Side-chain substitutions in a minibinder for L-dopachrome isomerase

The target, L-dopachrome isomerase from Flavonifractor: MPCIVMYTNVEVPKEKAEELKKALVVSWEKLPGKSERWLMTTIRDNTTMFFGGKDTPAAFVNFKILGSLGRENCEILNEEFLTDVSQVLGIQKERIFVAHDECPSWGWVKN

The starting minibinder, 74 residues long: SAEYYRDSVREKRQMAEYVGGDDPEFMRRMREKADRILNGPLSDAEKDELLVEMDRLLEEEEEEEERRRARESQ

Here is the predicted structure of the unmutated complex.
């Protein structure tokens, strides 16, 4: 039940969005038993975004997961997702942030 | 970590109910693997393998459900 929510002030054409999604999936699937099958990825491009008082290219990834991955896995995914965003979108790593949201519950049709 | 296995198993059990909760043999196989991960004397590598197997069983069950629905639509 993982969900990747990314915001950026950069324009992300459909082809770039698909490229980014593929990279994020590769990173996610490094964890045992995790796959794209239940992964939701959403990209909000062309958002108003300031960091350090500037609106130069930036991105924020809020990763939502049911339960915990443990600290070590979270640190691995932070580096992986940050690198994926930087490489695909050309945003400087110093202007990309990744946060984990360890949700205690997740609602869906059978839960 | 223990958190990873506990919460990954919880996730896989919820997925199993959604995917094939009406399939007793599928549910039995998923529960058996979950119990081995949580309660068995397994190494982390063995637990990782079981998590991957549980994911494969979920995929197989989804494909079988799709085939069943295709037959019923005739």
């Amino acid at each position: 039940m993982p969900c990747i929510v990314m915001y950026t002030n950069v324009e992300v054409p459909k082809e770039k969005a698909e490229e980014l999604k593929k990279a994020l999936v590769v990173s996610w699937e490094k964890l045992p038993g995790k796959s794209e099958r239940w992964l939701m990825t959403t990209i909000r491009d062309n958002t108003t975004m300031f960091f350090g008082g500037k609106d130069t290219p930036a991105a924020f990834v809020n990763f939502k997961i049911l339960g915990s991955l443990g600290r070590e896995n979270c640190e691995i995914l932070n580096e992986e997702f940050l690198t994926d965003v930087s490489q695909v979108l050309g945003i400087q790593k110093e202007r990309i942030f990744v946060a984990h949201d360890e949700c205690p519950s997740w609602g869906w049709v059978k839960n | 970590s223990a958190e990873y296995y506990r919460d990954s198993v919880r996730e896989k059990r919820q997925m199993a109910e959604y995917v094939g909760g009406d399939d007793p043999e599928f549910m039995r196989r998923m529960r058996e693997k979950a119990d081995r991960i949580l309660n068995g004397p397994l190494s982390d590598a063995e637990k990782d393998e079981l998590l991957v197997e549980m994911d494969r069983l979920l995929e197989e069950e989804e494909e079988e459900e799709e085939r069943r629905r295709a037959r019923e639509s005739q």

The site consists mostly of target loops: the N-terminal Met1, Leu31 to Trp38, Leu66 to Gly70, and Pro104 to Asn111. It offers positive charges at Lys34 and Arg37 and broad aromatic surfaces at Trp38 and Trp108. The binder meets it with helices 1 and 3. All structures and binding effects described here are inferred by computation, not observed.

Each round makes substitutions in the running best, initially the starting design, and they are carried forward only if the variant comes out ahead.

1. What does Ser8Glu/Glu11Asp do to the starting design? The calculation disfavors it. In the starting binder, Ser8 hydrogen-bonds to target Lys34, while Glu11 forms a salt bridge with that lysine and a hydrogen bond to the backbone of target Met1. The variant cannot be placed reliably, so its contacts are unknown. Aspartate keeps the charge but may be too short to reach both partners.

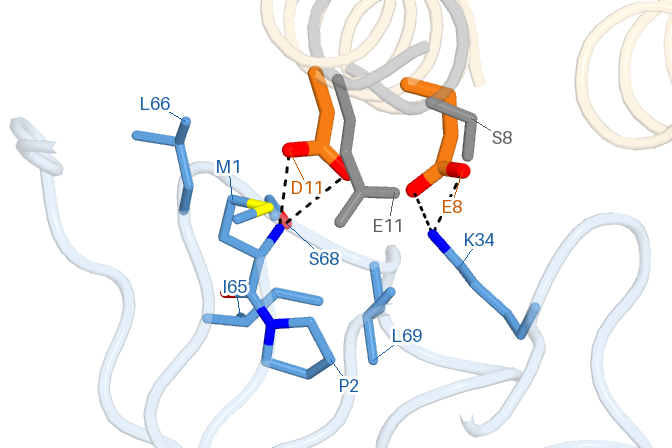
Glu11Asp and Ser8Glu are shown with old side chains in gray, new ones in orange, and target residues, including Met1 and Lys34, in blue. The close-ups each come from a single predicted structure, whose polar contacts are dashed; the text follows the consensus of the predictions, so the two can differ.

2. How does Asp7Glu/Ser8Asp/Tyr18His/Glu62Thr fare? It scores below the running best. The original side chains touch several parts of the target: Asp7 meets Gly67 and Ser68, Ser8 meets Lys34, Tyr18 lies against Trp38 and Trp108 to Lys110, and Glu62 pairs with Arg37. No dependable arrangement emerges for the variant. A smaller ring at 18 and a lost charge at 62 could both contribute.

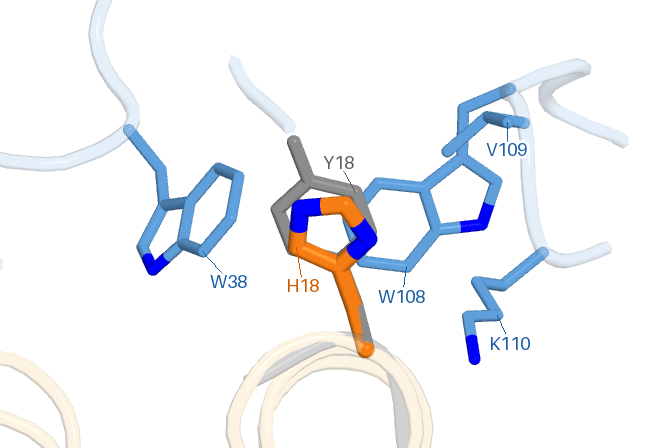
Tyr18His is overlaid on the earlier design's pose beside target Trp38, Trp108, Val109 and Lys110.

3. What follows from Met15Val/Asp55Val? Computed binding goes down. Binder Met15 rests against target Met1 and Trp38, and binder Asp55 hydrogen-bonds to target Ser35. Valine has less reach than methionine, and its side chain cannot hydrogen-bond. Either could matter, but the variant's position is too uncertain to tell.

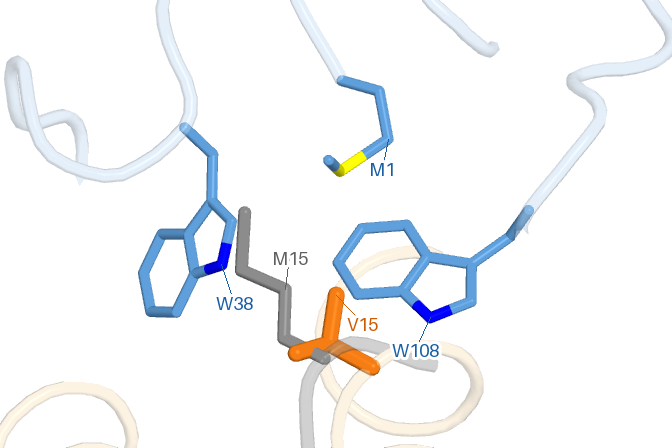
Met15Val appears with target Met1, Trp38 and Trp108.

4. Where does Arg10Ser/Val19Ile/Asp48Glu/Leu58Arg land? It comes out behind in the prediction, with no settled placement. Beforehand, binder Val19 touches target Trp38 and binder Asp48 touches target Pro32, while Arg10 only grazes the target and Leu58 has no lasting contact. An arginine at 58 might be unwelcome near target Arg37, though no substitution can be singled out.

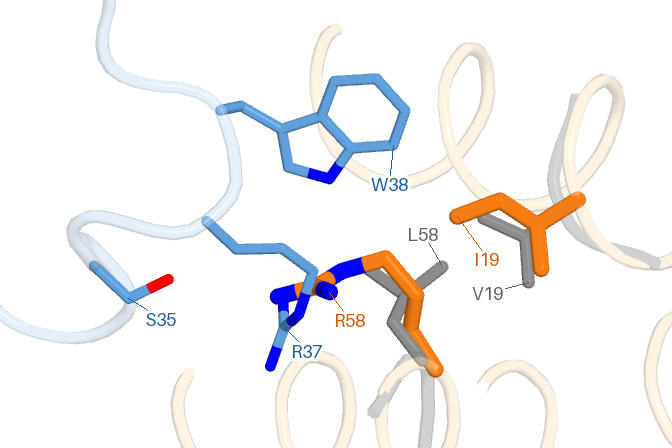
Val19Ile and Leu58Arg are laid onto the earlier pose near target Ser35, Arg37 and Trp38.

5. What is the effect of Met15Ile/Ser43Thr/Asp55Leu/Glu59Ile? It is predicted to be harmful. Binder Met15 lies on target Met1 and Trp38, whereas binder Ser43 sits in a loop with no regular partner. The hydrophobic replacements in helix 3 cannot reproduce Asp55's hydrogen bond to target Ser35 or Glu59's salt bridge to target Arg37. That may be why the modelled complex is poorly defined.

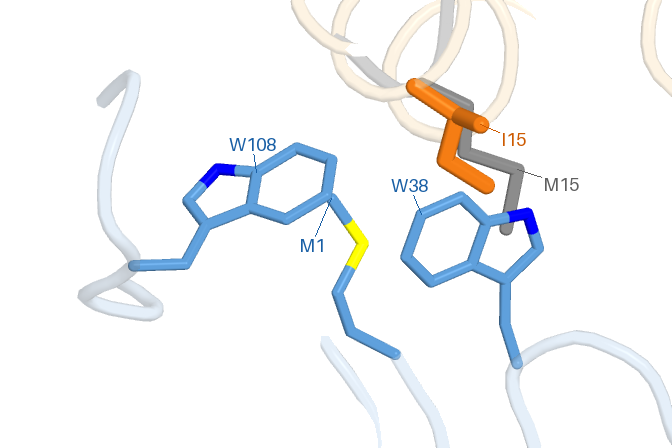
Met15Ile is superimposed on the earlier pose with target Met1, Trp38 and Trp108.

6. How does Met15Ile/Glu62Asp compare? It scores far above the starting design and becomes the running best. Binder residue 15 trades target Met1 for Trp108 while keeping Trp38, so a branched hydrophobic side chain now meets both indole rings. Binder Asp62 retains the salt bridge to target Arg37 and also nestles against that arginine and Trp38. Elsewhere, binder Val52 gains target Pro32, binder Asp55 gains target Gly33, binder Gln14 moves from target Trp108 to Asn111, and binder Tyr18 leaves target Trp38. A closer fit around the tryptophans is a plausible explanation, but the credit belongs to the pair.

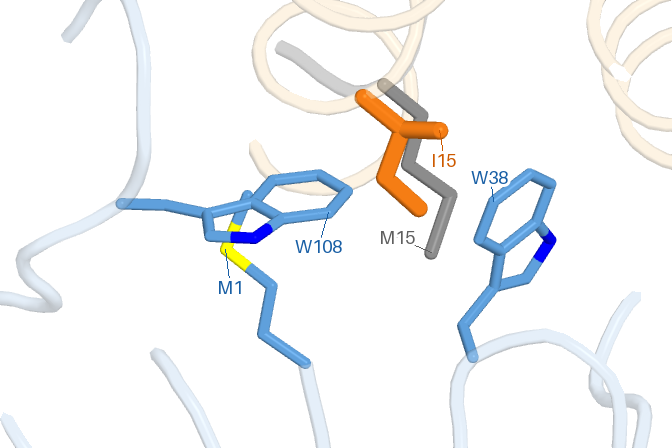
Met15Ile is shown among target Met1, Trp38 and Trp108.

7. What does Leu51Lys/Asp62Lys do to this new running best? Computed binding drops sharply, and no trustworthy complex results. Binder Leu51 only brushes target Pro32 and Gly33, but binder Asp62 pairs with target Arg37. Lysine at 62 reverses the charge, probably turning attraction into repulsion.

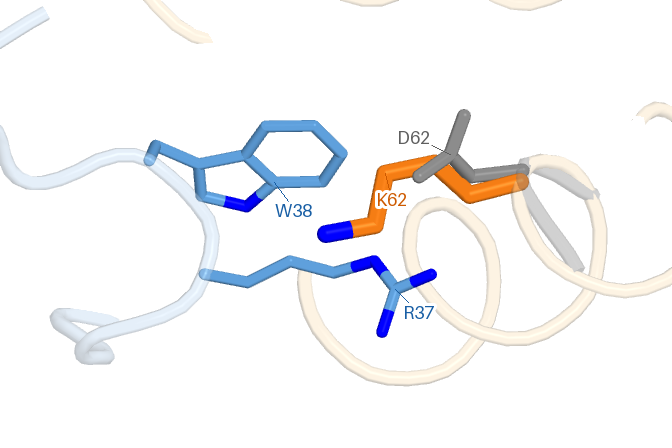
Asp62Lys is overlaid on the earlier pose next to target Arg37 and Trp38.

8. How is Glu3Tyr/Arg10Lys/Glu11Ile/Glu17Arg judged? The calculation strongly disfavors it and leaves its placement unresolved. Binder Glu3 and Glu17 are peripheral. In the running best, however, binder Arg10 touches target Leu66 and hydrogen-bonds to the backbone of target Pro104, while binder Glu11 holds target Met1 and Lys34. Isoleucine cannot supply glutamate's polar interactions, which is likely part of the cost.

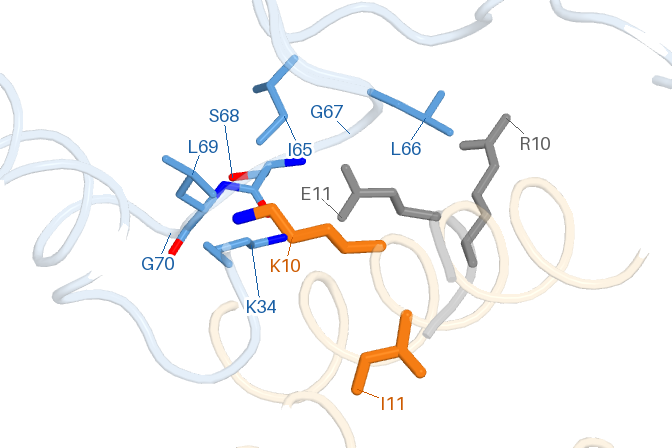
Glu11Ile and Arg10Lys are laid onto the earlier pose near target Lys34 and Ile65 to Gly70.

9. What happens with Tyr4Arg/Glu11Asp? It scores far below the running best, without a credible docked position. Binder Tyr4 lies among target Leu31, Pro32, Lys34 and Leu69 and hydrogen-bonds to the Pro32 backbone. Arginine removes the ring from this largely nonpolar niche and could bring a like charge near the lysine. As in round 1, Asp11 may also fall short of its partners.

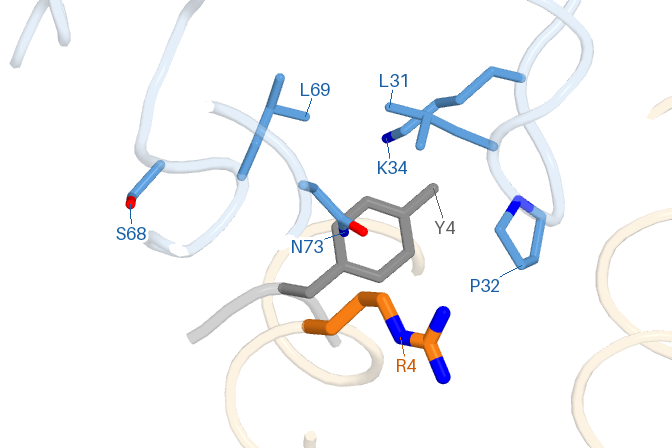
Tyr4Arg appears with target residues including Leu31, Pro32, Lys34 and Leu69.

10. How does Lys12Ile/Glu17Asn/Leu51Ile/Glu59Tyr perform? It comes out far behind in the prediction. Binder Ile12 loses the packing and hydrogen bond that lysine makes with the backbone of target Gly33. Binder Tyr59 still lies against target Arg37 but cannot form a salt bridge. These polar losses seem to outweigh the firmer contact of binder Ile51 with target Pro32, while binder residue 17 stays marginal.

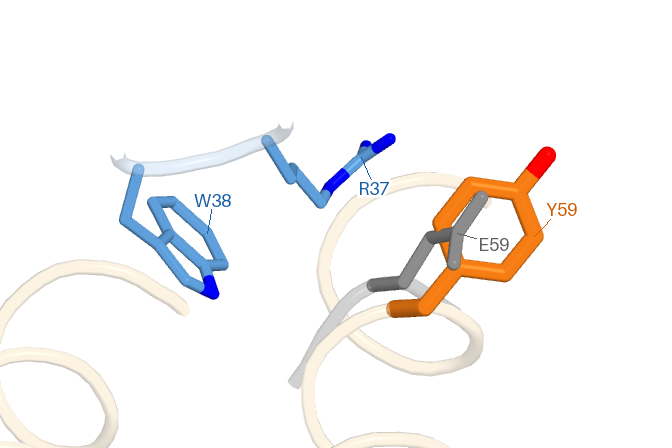
Glu59Tyr is shown beside target Arg37 and Trp38.

11. What comes of Ile15Met/Asp55Asn? It is predicted to be very harmful. Binder Asn55 preserves aspartate's contact with target Gly33 and its hydrogen bonds to target Ser35 and Trp38. Binder Met15 keeps target Trp38 but loses Trp108. The whole binder also shifts: its Tyr4 loses target Leu31, Lys34 and the hydrogen bond to Pro32, and its Lys12 approaches the like-charged target Lys34. The contacts point toward position 15, although the pair does not isolate it.

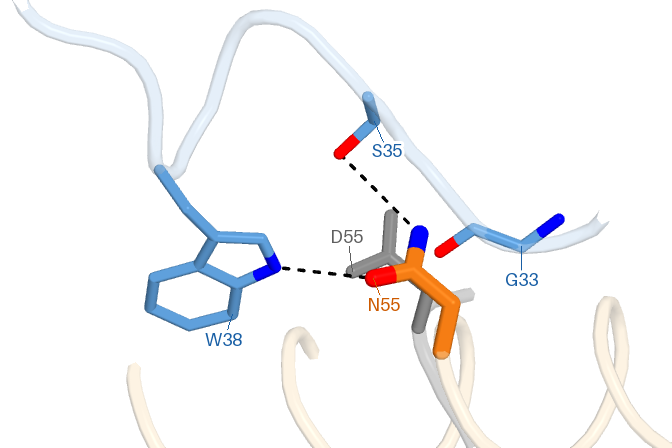
Asp55Asn appears with target Gly33, Ser35 and Trp38.

12. Which way does Gln14Met/Ile15Val/Val19Gln/Asp48Arg move the design? Computed binding goes down steeply. Binder residue 14 exchanges target Met1 and Asn111 for Leu66 and Trp108, and binder Arg48 still meets target Pro32. Binder Val15, however, reaches only target Trp38, which binder Gln19 scarcely touches. Binder Asp55 also loses its hydrogen bonds to target Ser35 and Trp38, and binder Asp62 leaves that ring. Less hydrophobic bulk at 15 and 19 may loosen the fit of both helices.

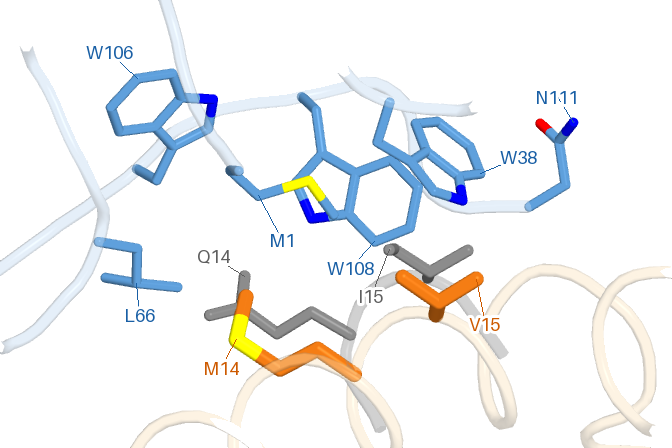
Gln14Met and Ile15Val are shown with target residues including Met1, Trp38, Leu66 and Trp108.

13. What does Glu11Met/Leu51Glu/Leu58Tyr/Glu63Arg yield? The variant is heavily disfavored by the calculation, and its contacts cannot be read reliably. Methionine cannot replace binder Glu11's salt bridge to target Lys34, and Arg63 reverses a binder charge that pairs with target Arg37. Binder Leu58 rests on target Trp38, where tyrosine might crowd, while binder Leu51 has little contact to lose.

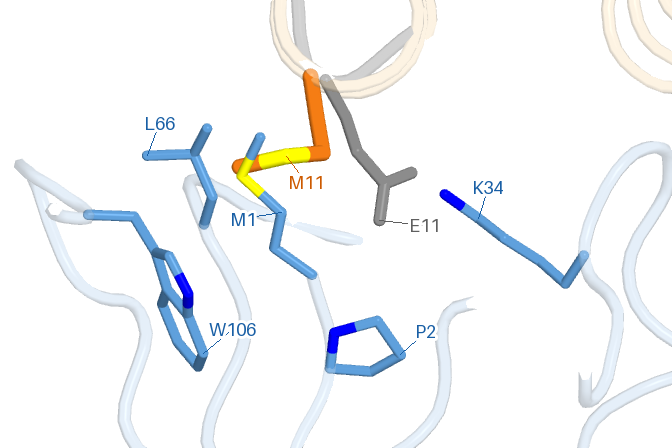
Glu11Met is overlaid on the earlier pose near target Met1, Pro2, Lys34, Leu66 and Trp106.

14. How does Ser1Val/Asp7Thr measure up? It scores below the running best. Binder Val1 loses only a faint touch on target Leu69 and Gly70. Binder Thr7 keeps the contact with target Gly67 and the hydrogen bond to the Ser68 backbone, and adds packing against that serine. The contacts do not explain the decline.

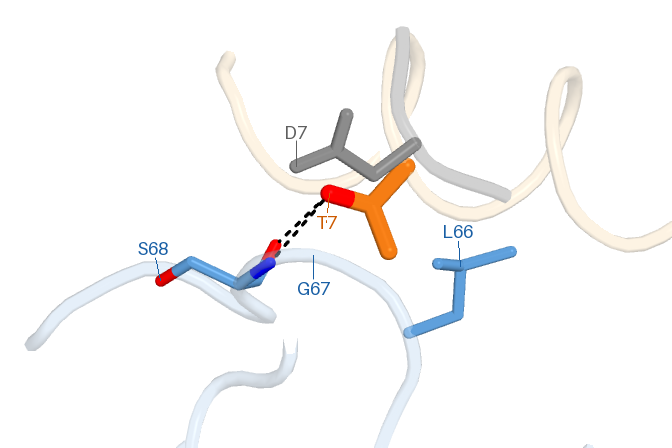
Asp7Thr appears beside target Leu66, Gly67 and Ser68.

15. What results from Asp7Glu/Glu11Gln/Glu59Ala/Glu63Ser? It falls far behind in the prediction. Binder Gln11 hydrogen-bonds to target Lys34 and the backbones of Leu66 and Ser68, but gives up the salt bridge and the bond to target Met1. Binder Ala59 and Ser63 forfeit their salt bridges to target Arg37, and binder Glu7 loses the hydrogen bond to target Ser68. The result suggests that neutral contacts are a poor exchange for charge pairing here.

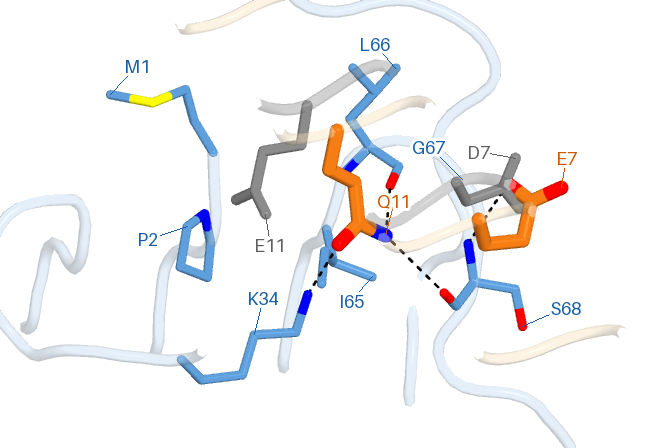
Glu11Gln and Asp7Glu are shown with target residues including Met1, Lys34, Leu66 and Ser68.

16. What about Asp7Ser/Glu11Pro? It is predicted to be severely harmful, with no clear binding arrangement. Serine could in principle keep binder Asp7's hydrogen bond to target Ser68. Proline removes the carboxylate that engages target Met1 and Lys34 and, lacking a backbone NH, may also distort helix 1.

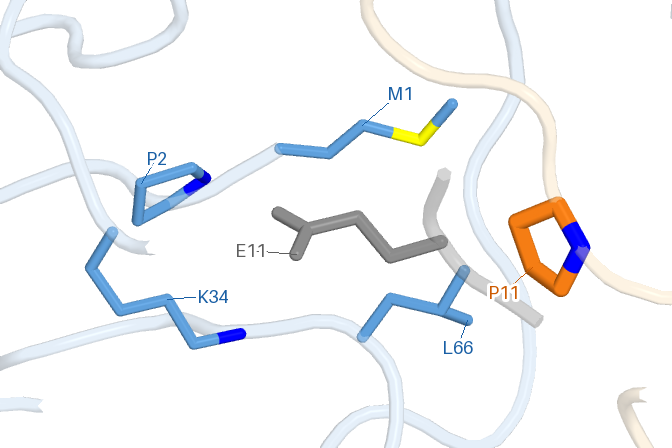
Glu11Pro is laid onto the earlier pose with target Met1, Pro2, Lys34 and Leu66.

17. How does Gln14His/Tyr18Phe turn out? Computed binding goes down. Binder residue 14 swaps target Met1 and Asn111 for Leu66. Binder Phe18 keeps target Trp108 and Val109 and adds Lys110, while binder Val52 loses target Pro32. Since the ring at 18 retains its partners, position 14 is a plausible cause, though the missing hydroxyl could also matter.

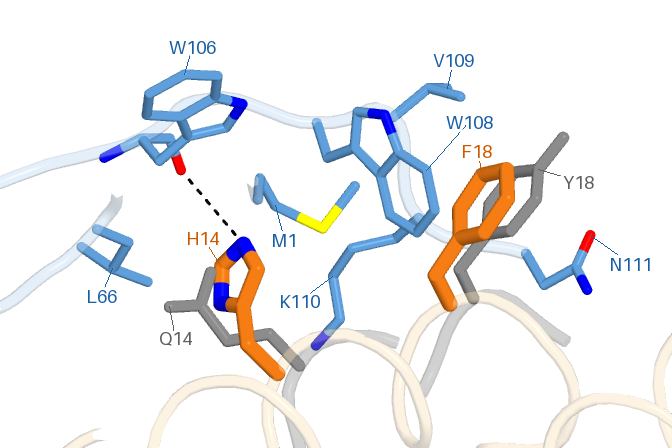
Gln14His and Tyr18Phe appear with target residues including Met1, Leu66 and Trp108 to Asn111.

18. Where does Asp7Ser/Asp55Asn/Glu63Asp/Ala70Lys stand? It comes out ahead in the prediction and becomes the running best. Binder Ser7 keeps target Gly67 and the hydrogen bond to Ser68, and adds packing on the latter. Binder Asn55 and Asp63 preserve their predecessors' interactions, and binder Lys70 has no consistent partner. Binder Glu59 gains a backbone hydrogen bond to target Arg37 and contact with Trp38, while binder Lys12, Gln14 and Asp62 each shed some packing. Helix 3 may sit more snugly, but no single substitution earns the credit; Thr7 makes the same contacts as Ser7 in a disfavored variant.

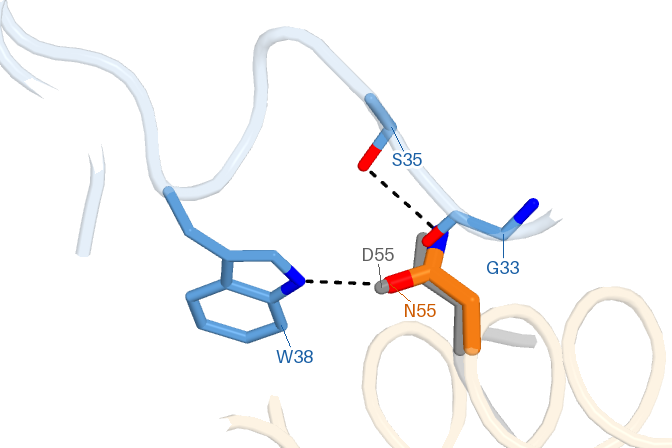
Asp55Asn is shown next to target Gly33, Ser35 and Trp38.

The best design overall comes from round 18. It carries Asp7Ser/Met15Ile/Asp55Asn/Glu62Asp/Glu63Asp/Ala70Lys, scores far above the start in predicted binding, and has a confidently modelled interface.

Its sequence is: SAEYYRSSVREKRQIAEYVGGDDPEFMRRMREKADRILNGPLSDAEKDELLVEMNRLLEEEDDEEERRRKRESQ

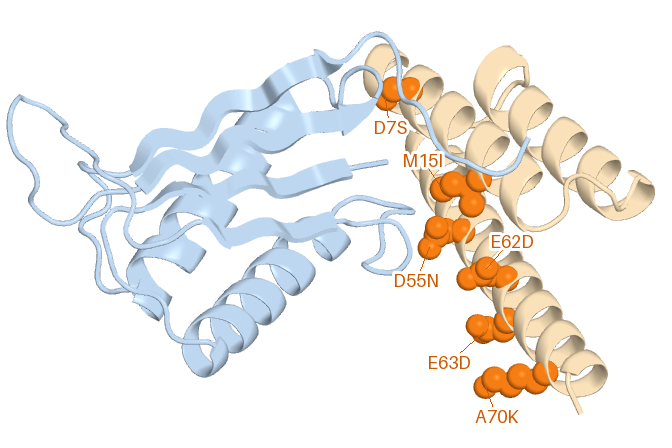
The final complex shows the target in pale blue and the binder in pale orange, with side chains that differ from the start as orange spheres.

On binder helix 1, the predictions favor an aromatic Tyr4 beside target Pro32 and Leu69, a short hydrogen-bonding residue at 7 for target Ser68, and Ser8 with a full-length, charged Glu11 for target Lys34. Every variant that replaces Glu11 scores lower, though each carries other substitutions too. Binder Arg10 and Lys12 hydrogen-bond to the target backbone at Pro104 and Gly33. Around the target's tryptophans the preference is hydrophobic: binder Ile15 spans both rings, with Val19 and Leu58 on target Trp38 and Tyr18 on target Trp108.

On binder helix 3, the predictions favor aspartate or asparagine at 55, hydrogen-bonding to target Ser35 and Trp38, and acidic residues at 59, 62 and 63 around target Arg37. Because the substitutions come in groups, these preferences are inferences. They argue against adding positive charges beside target Lys34 or Arg37, trading polar anchors for hydrophobic side chains, putting proline in helix 1, or giving position 15 a side chain that misses target Trp108.